Engineer: How can a nanobody grip a surface where hydrophobic side chains sit among charges of both signs? That is the problem at this site on a bacterial FMN-binding protein.

The target is: MLDKKLLEVLTSPPDAAVAIVTQGKDGPHVVNSWNSYAQITEDDKILFPAGRMNETEQNIRANNRVKMTICNREVQGISYKGTGFLVIGTAEFAAKGPDYDTVKAKFPWARAALAIKVESAEQTL

The starting nanobody is: QLQLVESGGGLVQAGGSMRLSCAASRNIDDYVMGWHRQAPGKQRELVAKIGGSYITYADSVKGRFTISRDNTKNTVYLQMNSLKVEDTAVYYCAARESVSKPIYWGQGTQVTVSS

Folding the sequences together gives this model.
């Protein structure tokens, strides 16, 4: 089970950018997605549709550790409206199987599912 | 620690209804609450979980089961309708505050669906 507040940030409007960071050969590599693209599996993975993300895929194959950040300006934070999370976990690029099928059904343009298994989530605001 | 106590299980005929309750020993506002089940010889599986407005059901129970919570009573419910023999299992209440913290489990309540 994921944190209740993290689920609220990921599944609630308005749409917000997600930053996904992988370890590249020459330092961190960053790509964006959207919280409206996120889908949560029964085993508590966070799925994103991948169109391109070629370097992200290469980085994950070499080192599957990822960091992700997400904020939502309408979710109540620690002191004020608006909150965010730093998520740390491991990732897989799935071009077939149930995660791929889940992503492909909603996003026909996707070539793969970026699946994030969450190891920690820290509320940052 | 958070303690969870299930009630409401028992014997029911196929096609019938049953409501399970899970009482928590303290405030559950910050917890994702859930129901899992384990049939004999099988692995424990998710049935349903609820955060705030975020609710998830296993495909096998969608449209038949409804999870709800009453934070003022520190209680989570599972309304089970159109019960099938395949729903026979021990049902466990679960609670988690954060992915970095342990899951709290109840002792379970038996649900037996007879044909």

Analyst: It has to cover the greasy groups while leaving the polar ones partners or access to water. All structures and binding effects here are computed, not measured. Numbering is sequential along each chain, with no antibody scheme.

Engineer: With the start as the baseline, what about Ala95→Ile plus Arg96→Asn in CDR3? Ala95 grazes target Met1, and Arg96 rests against it.

Analyst: Computed binding goes down sharply, and no reliable pose emerges. Losing arginine's long chain or crowding position 95 could each be responsible.

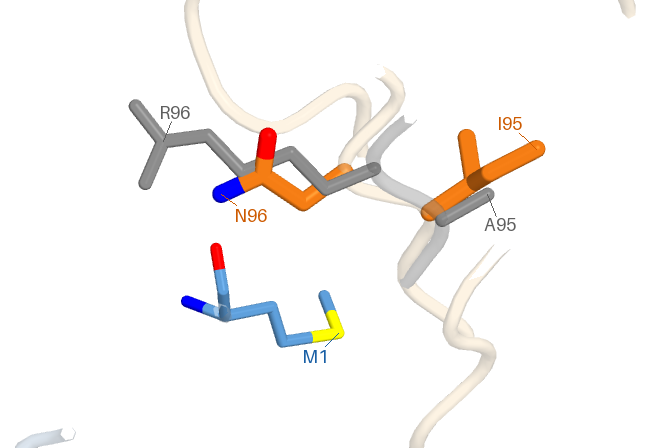
Ala95→Ile and Arg96→Asn are overlaid on the baseline pose near target Met1, with old side chains gray, new ones orange and target residues blue. Only one of the repeated predictions is pictured each time, with dashes for its possible hydrogen bonds; some don't hold up in repeat predictions, and the text doesn't count them.

Engineer: And Thr56→Met in CDR2? The threonine has no consistent contact with the target.

Analyst: Predicted affinity is higher, so this mutant becomes the baseline. Met56 lies against target Ile40, Thr41 and Glu42. Its longer, flexible side chain probably spans a gap that threonine cannot.

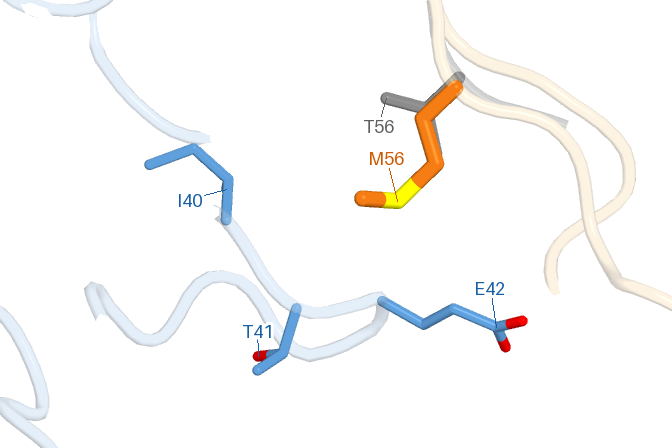
Thr56→Met is shown with target Ile40, Thr41 and Glu42.

Engineer: CDR3's Glu97 only brushes target Asp3 and Lys4. What does Glu97→Leu do?

Analyst: Computed binding is about the same, and the baseline stays. Leu97 skims Asp3, while binder Val99 gains contact with target Leu2. The charge at 97 seems dispensable.

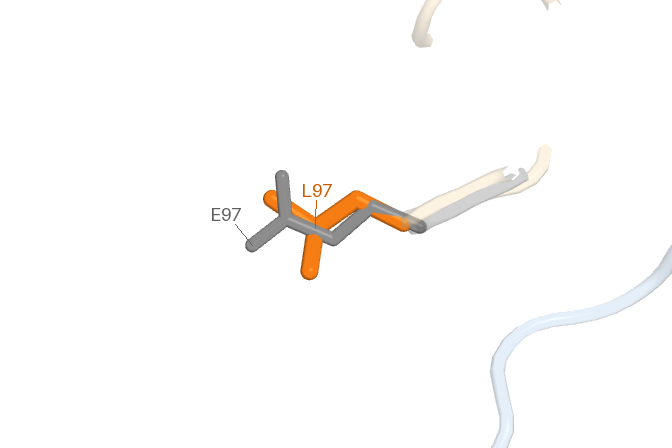
Glu97→Leu is shown with no target residue close enough to draw.

Engineer: Suppose Glu97→Gln comes with Ser98→Asn. The serine hydrogen-bonds to target Asp3.

Analyst: That mutant is predicted to bind far worse. Gln97 remains peripheral, Asn98 touches Asp3 without the hydrogen bond, and binder Lys49 loses its bond to the backbone of target Glu42. Since position 97 tolerates leucine, I suspect the serine's loss, though it isn't isolated.

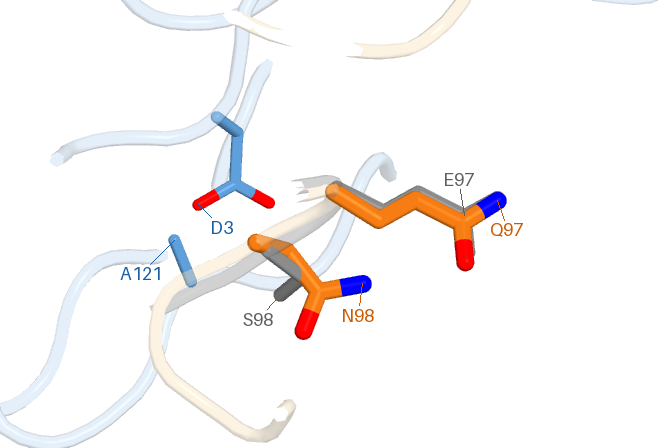
Glu97→Gln and Ser98→Asn appear with target Asp3 and Ala121.

Engineer: What about Gly51→Pro in CDR2, where glycine makes faint contact with target Lys4?

Analyst: By the model, it is much less likely to bind. There is no dependable pose to inspect, but proline's ring may force a backbone shape that doesn't suit this loop.

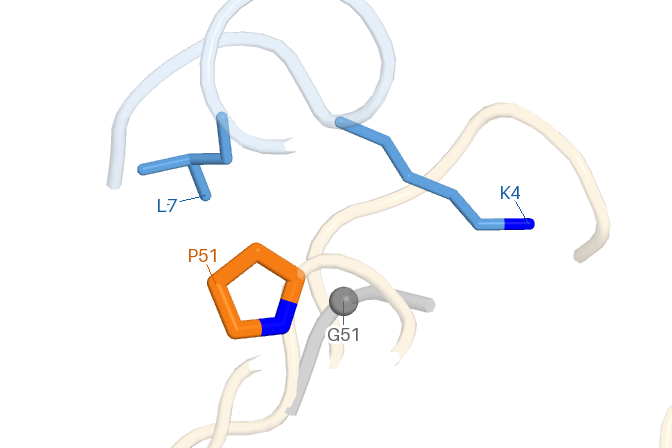
Gly51→Pro is overlaid on the baseline pose near target Lys4 and Leu7.

Engineer: And Gly51→Asp, beside that same lysine?

Analyst: Predicted affinity is far lower, with no convincing placement despite the opposite charges. Taken with proline, this suggests that the position needs glycine's small size or backbone freedom.

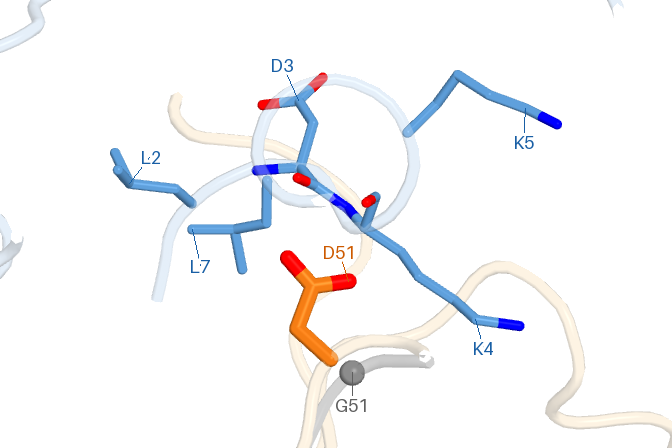
Gly51→Asp is overlaid on the baseline pose near target Asp3, Lys4 and Lys5.

Engineer: In CDR1, Asp29 makes a backbone hydrogen bond to target Lys4, which Asp30 just reaches. How do Asp29→Thr and Asp30→Leu fare together?

Analyst: Computed binding falls steeply, leaving no trustworthy pose. Removing two acids near a lysine may cost electrostatic attraction or reshape the loop, and the mutations can't be judged separately.

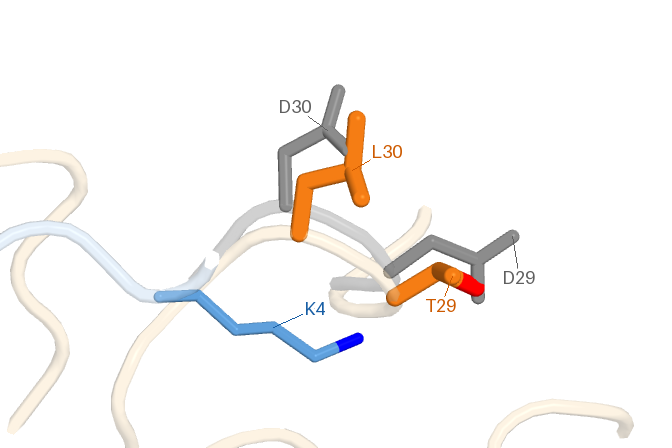
Asp29→Thr and Asp30→Leu are overlaid on the baseline pose beside target Lys4.

Engineer: Take Arg96→Ile with Ser98→Lys, changing the residues that meet target Met1 and Asp3.

Analyst: The pair is predicted to bind much worse, and its placement is uncertain. Lysine could in principle pair with Asp3, but it may be too long here, or branched isoleucine may fit poorly against Met1.

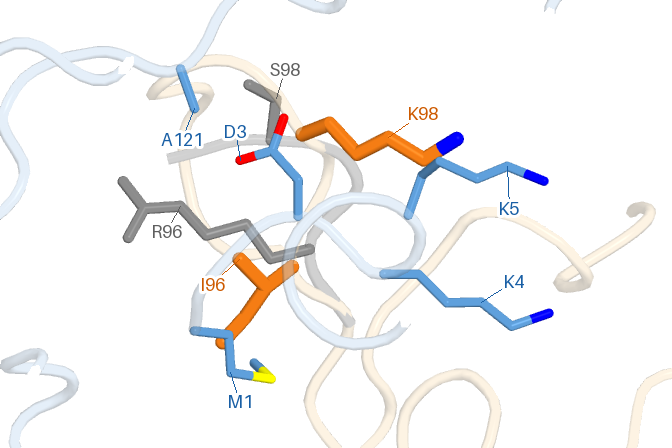
Arg96→Ile and Ser98→Lys are overlaid on the baseline pose near target Met1, Asp3 and Lys4.

Engineer: What of Gly51→Arg with Ala94→Gly in CDR3? The originals lightly touch target Lys4 and Met1, respectively.

Analyst: Predicted affinity drops a long way, with no reliable complex. Arginine fits the suspected intolerance of side chains at 51, although glycine at 94 could also loosen the base of CDR3.

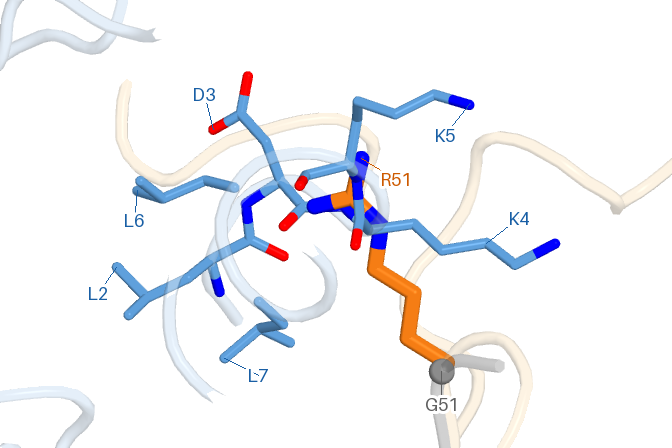
Gly51→Arg is overlaid on the baseline pose near target Asp3, Lys4 and Leu7.

Engineer: Tyr31 in CDR1 grazes target Lys4. What happens with Tyr31→Trp?

Analyst: Computed binding hardly moves, so tyrosine stays. Tryptophan makes the same glancing contact, and its larger ring apparently finds nothing more to cover.

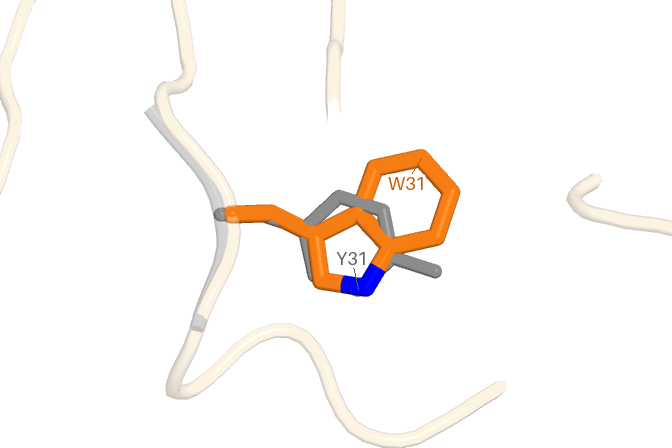
Tyr31→Trp is shown with no target residue within drawing range.

Engineer: And Val99→Leu? This CDR3 valine sits against target Val118 and Ser120 and has a backbone hydrogen bond to Asp3.

Analyst: It is less likely to bind, by the model. Leucine keeps those contacts and adds target Leu2, but binder Ser98 loses its bond to Asp3 and Met56 leaves target Ile40. Binder Arg69 is no longer near the like charge of target Lys4, which evidently doesn't compensate. The extra bulk may shift the whole interface.

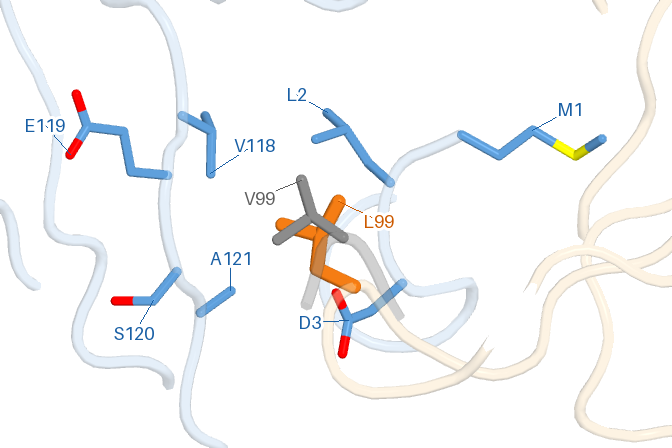
Val99→Leu is shown with target Leu2, Asp3, Val118 and Ser120.

Engineer: What if Val99→Ala accompanies Gly52→Lys? That CDR2 glycine barely reaches target Lys4.

Analyst: Computed binding goes far down, and no pose is credible. Alanine may cover too little of target Val118, or the new lysine may repel Lys4.

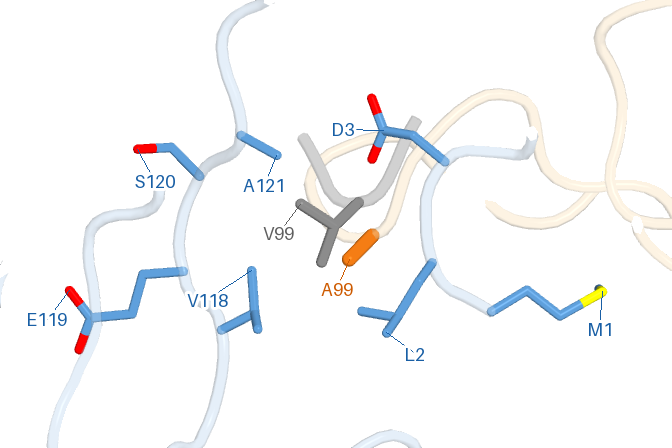
Val99→Ala is overlaid on the baseline pose near target Asp3, Val118 and Ser120.

Engineer: How about Tyr57→Leu in CDR2, where the ring skims target Glu42?

Analyst: Predicted affinity is essentially unchanged, and the baseline stands. Leucine also skims Glu42, while binder Met56 loses target Ile40. The ring seems to contribute little.

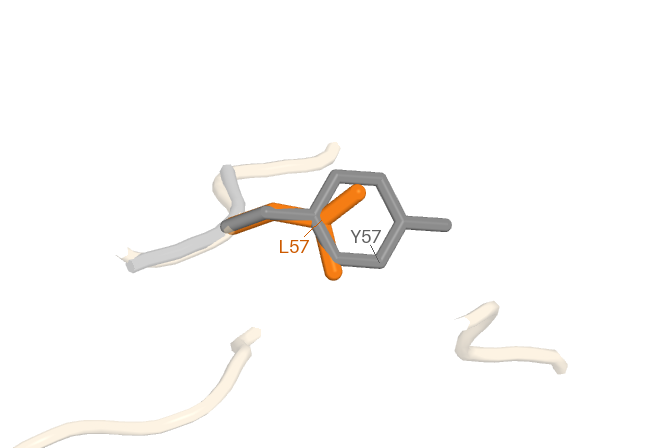
Tyr57→Leu is shown with no target residue near enough to include.

Engineer: Consider Gly51→Ala with Met56→Gln. The glycine borders target Lys4, and the methionine covers Ile40 through Glu42.

Analyst: This mutant is far less likely to bind, by the model, and has no settled pose. Even a methyl group may be too much at 51, but polar glutamine could also undo methionine's packing.

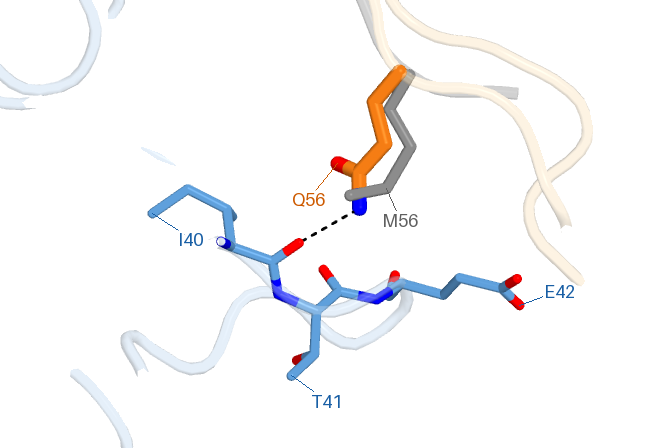
Met56→Gln is shown with target Ile40, Thr41 and Glu42.

Engineer: What about Val32→Thr in CDR1 with Ile103→Leu in CDR3? Val32 lies against target Met1 and Lys4, while Ile103 brushes Met1.

Analyst: Computed binding goes up, and both mutations join Met56 in the baseline. Thr32 still contacts Met1 and hydrogen-bonds to the backbone of target Leu2 and Lys4, while Leu103 remains marginal. Binder Lys49 gains a bond to target Thr41's backbone, and Met56 loses target Ile40. A hydroxyl on a valine-sized side chain plausibly explains the gain, though neither mutation is seen alone.

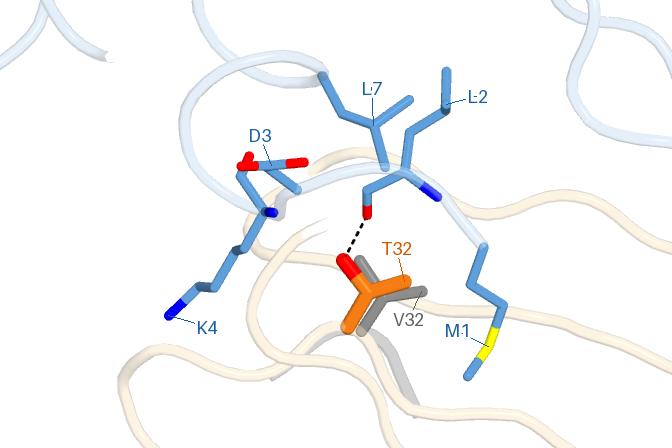
Val32→Thr is shown with target Met1, Leu2 and Lys4.

Engineer: Tyr54 in CDR2 nestles against target Leu7, Thr11 and Ile40. What does Tyr54→Met give?

Analyst: Much lower predicted affinity. Methionine reaches only Leu7, and binder Lys49 loses its bond to target Thr41, although binder Arg69 is no longer close to target Lys4. A broad ring probably bridges this patch as a slender chain cannot.

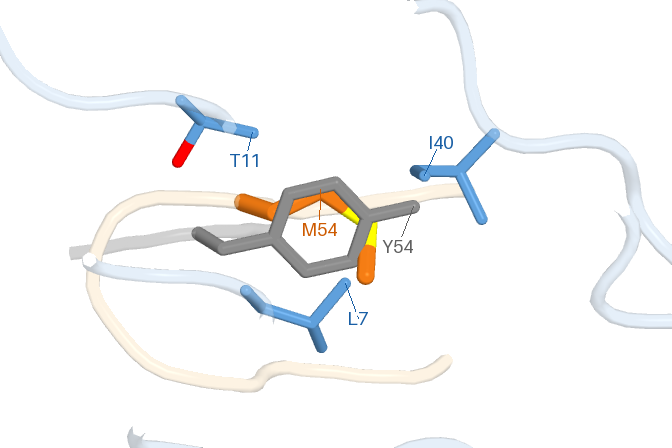
Tyr54→Met is shown with target Leu7, Thr11 and Ile40.

Engineer: Which design comes out best overall?

Analyst: The one carrying Val32→Thr, Thr56→Met and Ile103→Leu. It is predicted to bind far better than the start, with a confidently modelled interface.

Its sequence is: QLQLVESGGGLVQAGGSMRLSCAASRNIDDYTMGWHRQAPGKQRELVAKIGGSYIMYADSVKGRFTISRDNTKNTVYLQMNSLKVEDTAVYYCAARESVSKPLYWGQGTQVTVSS

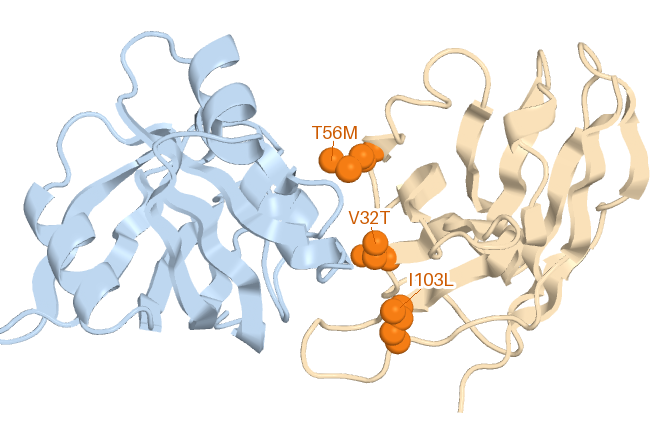
The final complex shows the target in pale blue and the binder in pale orange, with side chains that differ from the start as orange spheres.

Engineer: So what does this target want from a binder?

Analyst: The predictions favor small hydroxyl side chains along the target's N-terminus: binder Thr32 for the backbone of Leu2 and Lys4, and binder Ser98 for Asp3. Nearby, the binder's long Arg96 covers target Met1, and its Asp29 makes a backbone bond to target Lys4.

They also favor well-sized packing groups: an aromatic ring at 54 over target Leu7, Thr11 and Ile40, methionine at 56 against target Thr41 and Glu42, and compact valine at 99 beside target Val118 and Ser120. Binder Lys49 supplies a positive partner for target Asp44.

Binder positions 31, 57 and 97 each tolerate a substitution without predicted benefit. Avoid replacing the binder's Gly51, enlarging Val99 or removing Tyr54's ring. Treat its CDR1 acids, Gly52, Arg96 and Ser98 cautiously too, though that evidence comes only from paired mutations.